Engineer: What surface does the binder cover on this target, a transcriptional regulator from Alphaproteobacteria?

The target sequence is MEKLDAIEAFAALAQTTRMDAFRTIVMHEPDGIAAGEVSRILNVPQNTMSTHLAILSRAGLISSERQGRLIIYRVSFDKLREAVSFLLQDCCVGHPDICTPLIGDIIPCCTPRDEFQNCKSGDSTDIRHDVPDAVR

The starting minibinder is PSPGVRLAARNFDLAVEKVGNRRLVEFVFDRAARLFRDYDRENGIENDEAEDIVMGGAAGALERLMILSQ

In silico complex, binder last:
């Protein structure tokens, strides 16, 4: 991932409504969610929401698929992970006390000591159905 | 305060709340700020709020990645 790609991803999330839309789409994985339903849940006019969803899609954070008359949005988890990993790529070298335990909490796949790189211990199915508490 | 600063502050607070680790959020903030300043210096970008926007976006990305990974 290049610097510009990371900057674009973070800029796309740097607006309250876009962040809320992204969170809503995350909660509906793996099936995805229609653009109209995102607008309804967040109580945002559809034309405004369409603009926000286009910005997220251009940044590669979400993708769309037409299913009949509906446009279904889904999260591009790999893009989000790449952007955050870009910021953290040198953390374990310079700040192992901060990064080693925290990388495991944030991205189980980025902890090589876990069973596998593909995050089976985190179970992507559970991630789809369970939104973890924002416990401190 | 500029809109970019307010967004960055709000997203910082939300990320600390959801991630539960202030030091990690601060590290992400610092790296996002460095990323933008290095990019801006190399490319002559003239957007005064862009650094704060990138910092706020990085905090938001960290928050969402934490939720997806759990």
């Amino acid at each position: 991932m290049e610097k510009l790609d990371a900057i674009e991803a973070f800029a796309a999330l740097a607006q309250t409504t876009r962040m809320d839309a992204f969170r809503t789409i995350v909660m509906h994985e793996p099936d995805g969610i229609a653009a109209g339903e995102v607008s309804r849940i967040l109580n945002v006019p559809q034309n405004t929401m369409s603009t926000h969803l286009a910005i997220l899609s251009r940044a590669g954070l979400i993708s769309s698929e037409r299913q009949g008359r509906l446009i279904i949005y889904r999260v591009s988890f790999d893009k989000l992970r790449e952007a955050v990993s870009f910021l953290l790529q040198d953390c374990c070298v310079g700040h192992p006390d901060i990064c080693t335990p925290l990388i495991g909490d944030i991205i189980p796949c980025c902890t090589p000591r876990d069973e596998f790189q593909n995050c089976k211990s985190g179970d992507s199915t559970d991630i789809r159905h369970d939104v973890p508490d924002a416990v401190r | 305060p500029s809109p970019g600063v307010r967004l960055a502050a709000r997203n910082f607070d939300l990320a600390v709340e959801k991630v539960g680790n202030r030091r990690l959020v601060e590290f992400v903030f610092d790296r996002a700020a460095r990323l933008f300043r290095d990019y801006d210096r190399e490319n002559g970008i003239e957007n005064d709020e862009a650094e704060d926007i990138v910092m706020g976006g990085a905090a938001g990305a960290l928050e969402r990645l934490m939720i997806l990974s759990q």

Analyst: It covers a largely hydrophobic, helical surface, including target I7, F10, L80, V84 and L87, with charged residues such as K3, R23 and D90 alongside. Binder helices 2 and 3 supply most of the contact. Every structure and outcome here is computed rather than measured.

Engineer: Binder G20 sits in a loop, with no steady target contact. What does G20A do?

Analyst: It ranks worse than the start, and its placement on the target is uncertain. The loop may need glycine's backbone freedom.

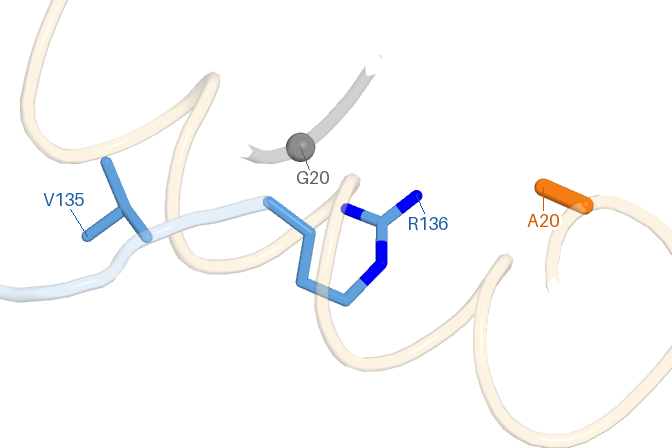
G20A is overlaid on the earlier pose near target V135 and R136, with old in gray, new in orange and target in blue. These views use one predicted model apiece and draw its polar contacts as dashes; the discussion ignores those that don't recur across predictions.

Engineer: And G20Q at the same spot?

Analyst: This too ranks worse, with no reliable pose. Both a small and a longer side chain lose, suggesting a backbone preference.

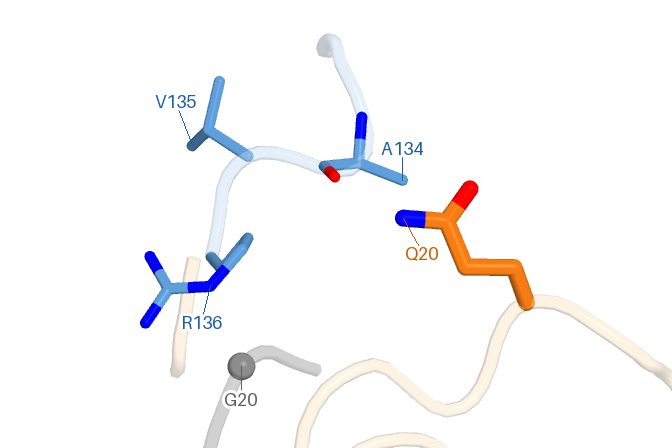
G20Q is overlaid on the earlier pose near target A134, V135 and R136.

Engineer: In helix 3, A61 touches target F10 and M66 touches target I106. What about A61L with M66R?

Analyst: The variant is expected to be a weaker binder, and its pose is unresolved. Crowding or a charge on hydrophobic surface could be responsible.

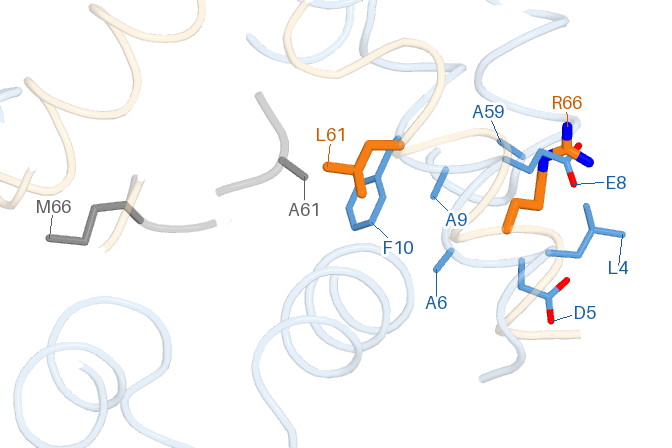
A61L and M66R are overlaid on the earlier pose, with target A6, A9 and F10.

Engineer: K18, in helix 1, has no lasting target contact. How does K18L fare?

Analyst: It ranks about the same, with no dependable pose to interpret. The start remains the incumbent, our best design so far.

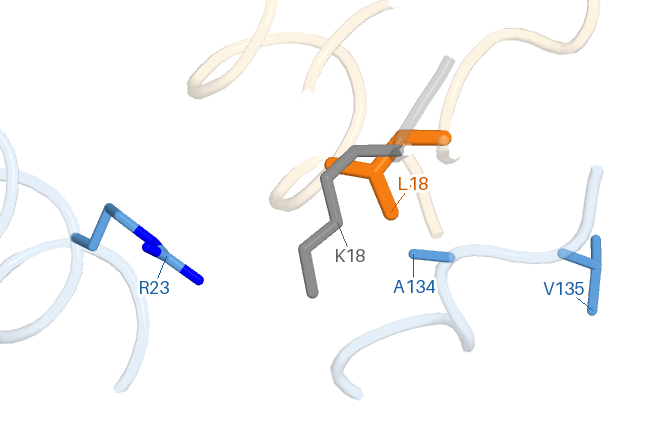
K18L is overlaid on the earlier pose near target R23, A134 and V135.

Engineer: R64, in helix 3, lies against target M19, F22 and R23. What follows from R64I?

Analyst: It ranks far better and becomes the incumbent. Isoleucine keeps those neighbors and adds target V26 and L80, while binder L35 reaches target F10. The substitution probably relieves repulsion from target R23 and suits the hydrophobic surroundings.

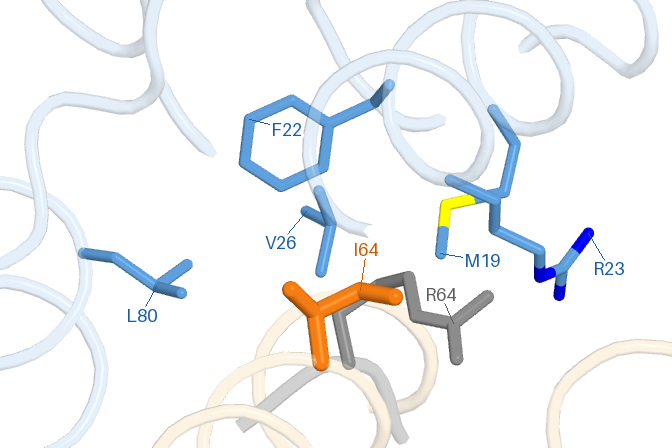
R64I is shown among target M19, F22, R23, V26 and L80.

Engineer: What about I64F in that same patch?

Analyst: The ranking holds level, so I64 stays. Phenylalanine loses target L80, while binder L68 gains target E29 and V75. Either hydrophobic side chain seems to serve.

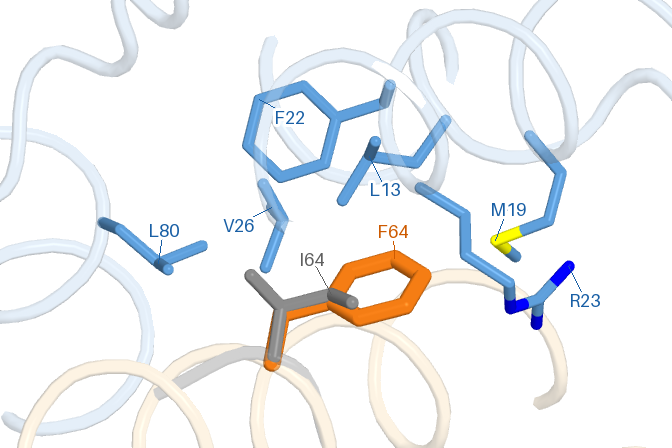
I64F appears with target M19, F22, R23, V26 and L80.

Engineer: F27, in helix 2, meets target L88, C91, H95 and I98. And F27L?

Analyst: It ranks about the same and is not kept. Leucine retains target L88 and H95, which may be sufficient.

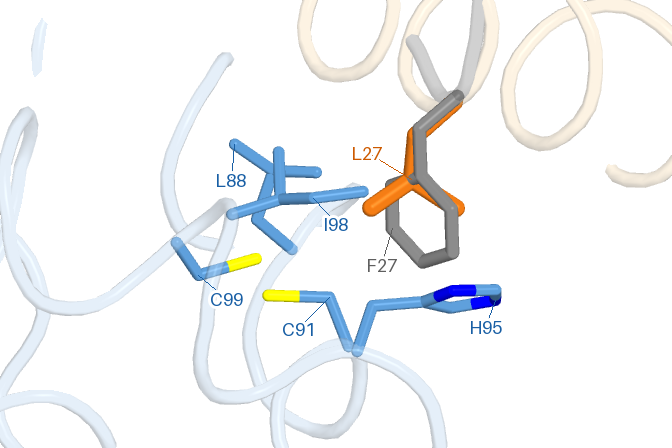
F27L is shown beside target L88, C91, H95 and I98.

Engineer: L7, in helix 1, rests on target A14 and Q15, while loop residue E46 has no steady partner. What do L7N and E46S do together?

Analyst: This design is expected to be a far stronger binder, and both substitutions carry forward. N7 only grazes target T16, and S46 still has no steady partner. The pose shifts, bringing binder F36 onto target I7, F10 and A11. Binder R10, I53 and V54 lose target D20, A14 and F10, respectively. The new seating may explain the gain, but neither substitution can take sole credit.

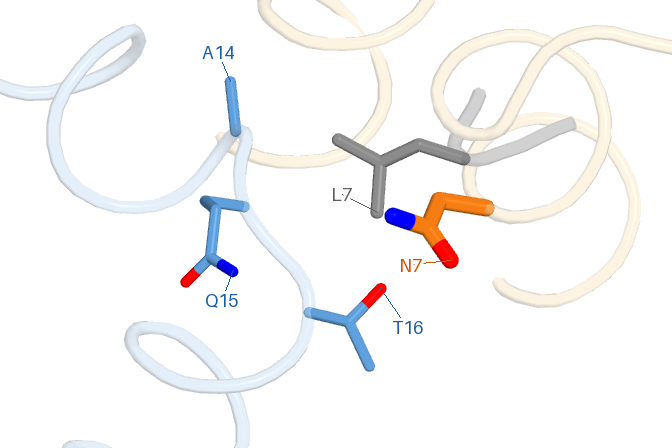
L7N is shown near target A14, Q15 and T16.

Engineer: With N7 brushing target T16 and helix 2's F36 on that patch, what about N7L plus F36M?

Analyst: It ranks level with the incumbent, which stays. Leucine contacts target A14, Q15, T16 and M19, while methionine keeps target I7 and A11 but loses F10. Their effects could be small or could cancel.

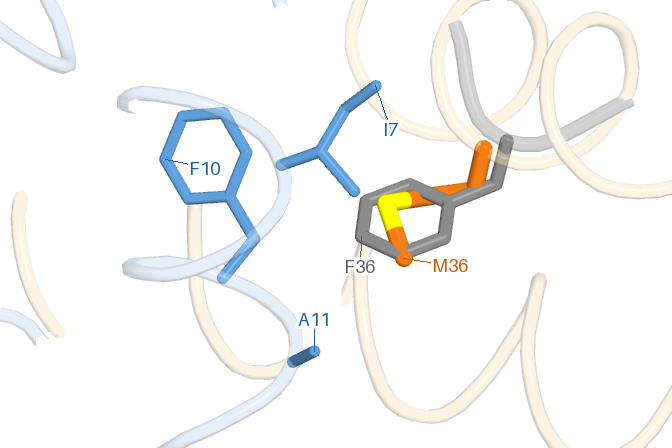
F36M, paired here with N7L, faces target I7, F10 and A11.

Engineer: M66 now has no steady target contact. What if F36M comes with M66I?

Analyst: The ranking is essentially unchanged, and neither is kept. M36 again holds target I7 and A11, and I66 makes no steady contact, which may explain the tolerance.

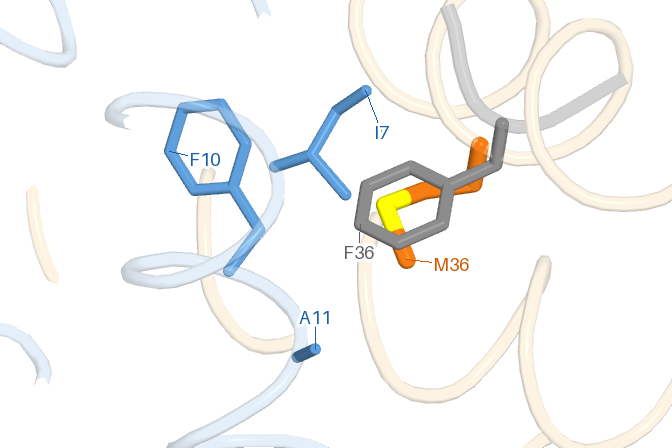
F36M, paired here with M66I, faces target I7, F10 and A11.

Engineer: And F36M alone, replacing the ring on target I7, F10 and A11?

Analyst: It also ranks about the same, so F36 stays. Methionine seems adequate even without target F10. This suggests that restoring L7 matters little and points toward E46S for the earlier gain, though E46S alone is untested.

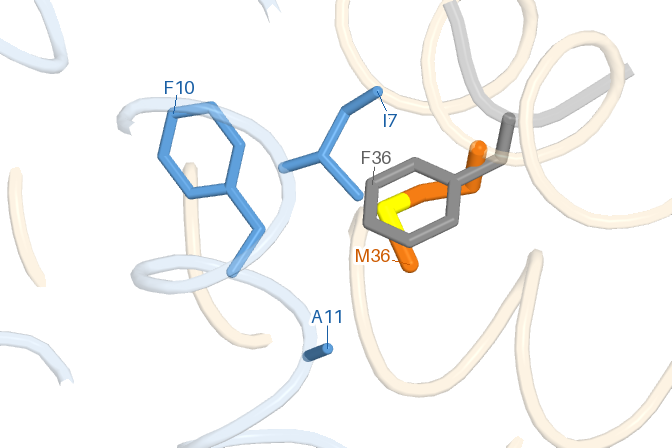
F36M alone is shown with target I7, F10 and A11.

Engineer: I67, in helix 3, leans on target F22 and V26. How does F36M with I67T do?

Analyst: It is expected to be a weaker binder. T67 loses those contacts, the pose shifts, and M36 retains only target I7. Since F36M alone is neutral, the smaller, more polar threonine is the likely cause.

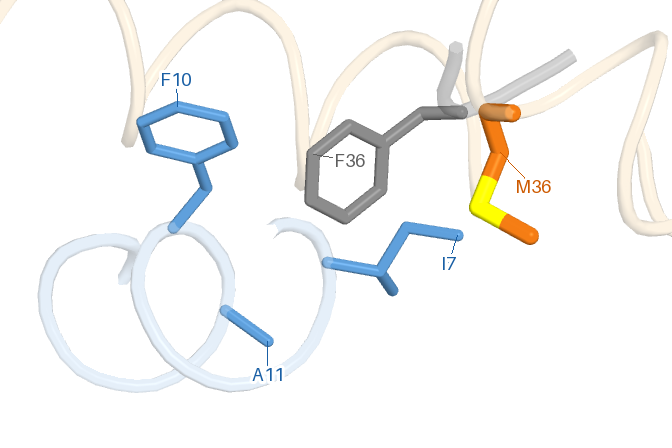
F36M, paired here with I67T, appears with target I7, F10 and A11.

Engineer: D30, in helix 2, has no regular target partner. What does the D30N trial show?

Analyst: It ties, roughly, and D30 stays. N30 hydrogen-bonds to the backbone of target I127 and D130, and other binder residues meet the same terminal stretch. Those added contacts bring no evident advantage.

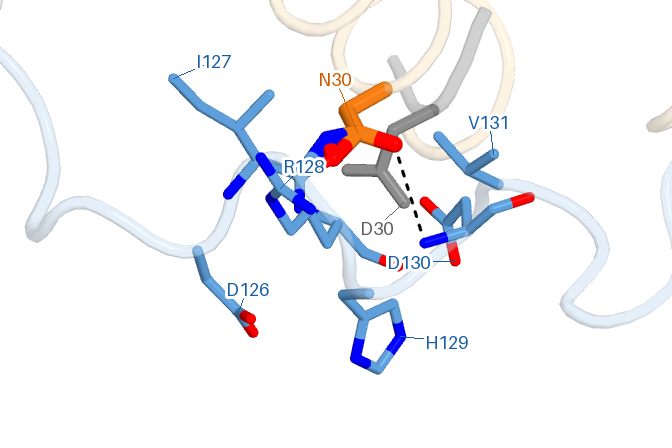
D30N is shown beside target residues D126 through V131.

Engineer: A61 touches target F10, while E63 contacts target L13 and M19 and forms a salt bridge with target R23. What about A61W with E63D?

Analyst: That ranks far worse, and no trustworthy pose emerges. Tryptophan may not fit, or the shorter aspartate may miss the salt bridge. The trial cannot separate them.

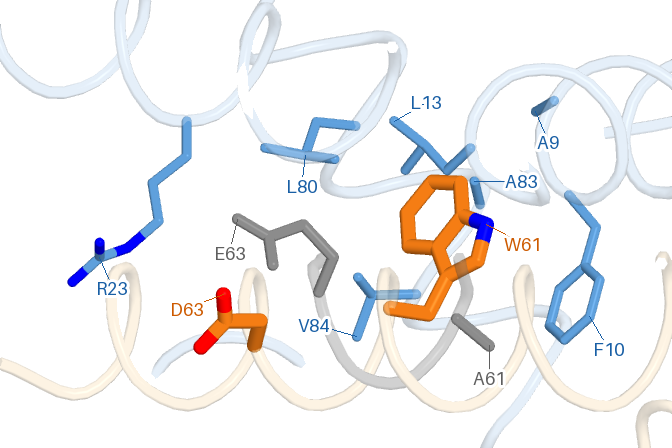
A61W and E63D are shown with target F10, L13, R23, L80 and V84.

Engineer: L65, in helix 3, now only skims target V84. What happens with L65A?

Analyst: A far weaker binder is expected. Alanine lightly touches target L80, V84 and I106, and the pose moves, separating binder N11, F36 and E63 from target R23, F10 and L13, respectively. Leucine's slight contact cannot explain this, so it may support the binder's own helix packing.

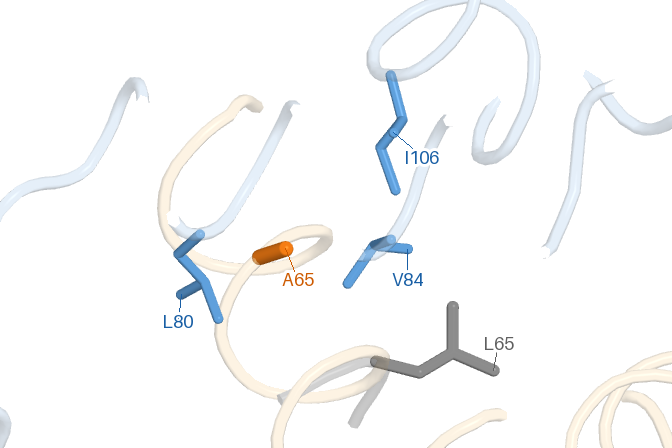
L65A appears near target L80, V84 and I106, with the old binder overlaid on the new pose.

Engineer: Back at F36, against target I7, F10 and A11, what does F36W do?

Analyst: It ranks far worse. Tryptophan keeps target I7 and A11 and loses F10. Methionine loses that contact without penalty, so the larger, rigid ring is the likelier problem.

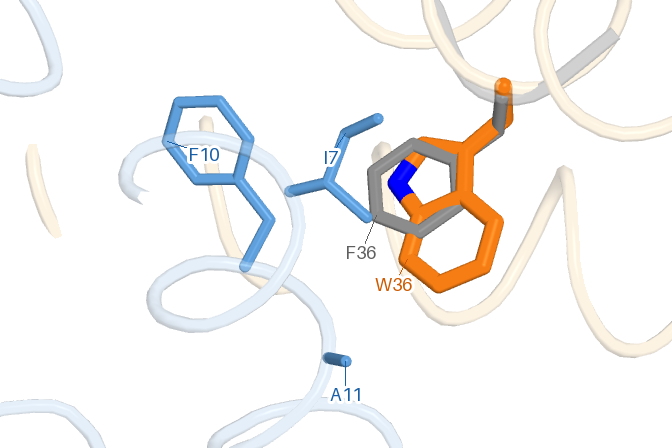
F36W is shown against target I7, F10 and A11.

Engineer: Y39, in helix 2, sits against target I7. And Y39N?

Analyst: It ranks worse. Asparagine still touches target I7, but a small polar group probably covers it less well than an aromatic ring.

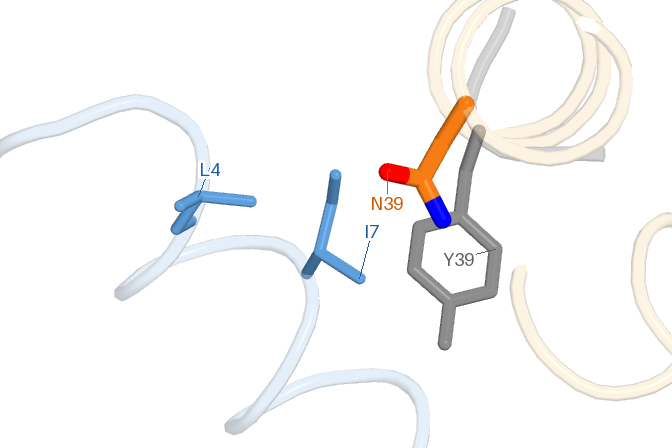
Y39N is shown beside target L4 and I7.

Engineer: Which design comes out best overall?

Analyst: The one carrying L7N, E46S and R64I. It ranks far better than the start, and its interface is predicted with confidence.

Its sequence is PSPGVRNAARNFDLAVEKVGNRRLVEFVFDRAARLFRDYDRENGISNDEAEDIVMGGAAGALEILMILSQ

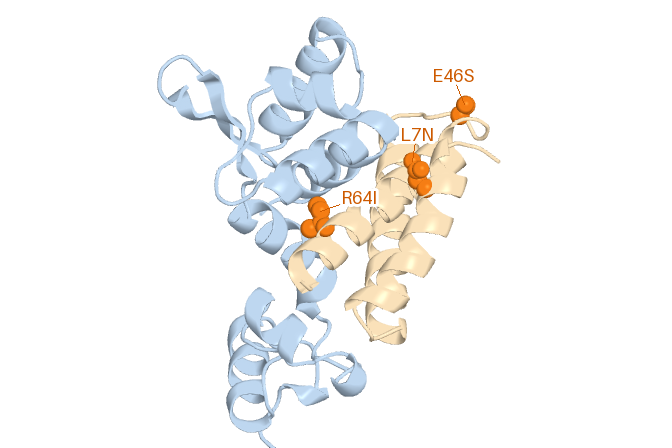
The final complex shows the target in pale blue and the binder in pale orange, with L7N, E46S and R64I as orange spheres.

Engineer: So what does this target want from a binder?

Analyst: The predictions favor hydrophobic coverage from two helices. In helix 2, L35, F36 and Y39 cover the patch around target I7 and F10, and F27 meets target L88. Position 36 takes phenylalanine or methionine, 27 takes phenylalanine or leucine, and 39 prefers tyrosine to asparagine. In helix 3, position 64 takes isoleucine or, in the earlier pose, phenylalanine, while I67 covers target F22 and V26 and L68 covers target L80 and V84. Binder R23, R31, E42 and E63 form salt bridges with target D97, D90, K3 and R23, respectively.

The predictions also favor keeping G20, L65 and the N7 and S46 pair, despite their scant target contact. They disfavor arginine at 64, tryptophan at 36 and probably threonine at 67. Bulk at 61 also looks risky, though that evidence comes only from paired substitutions.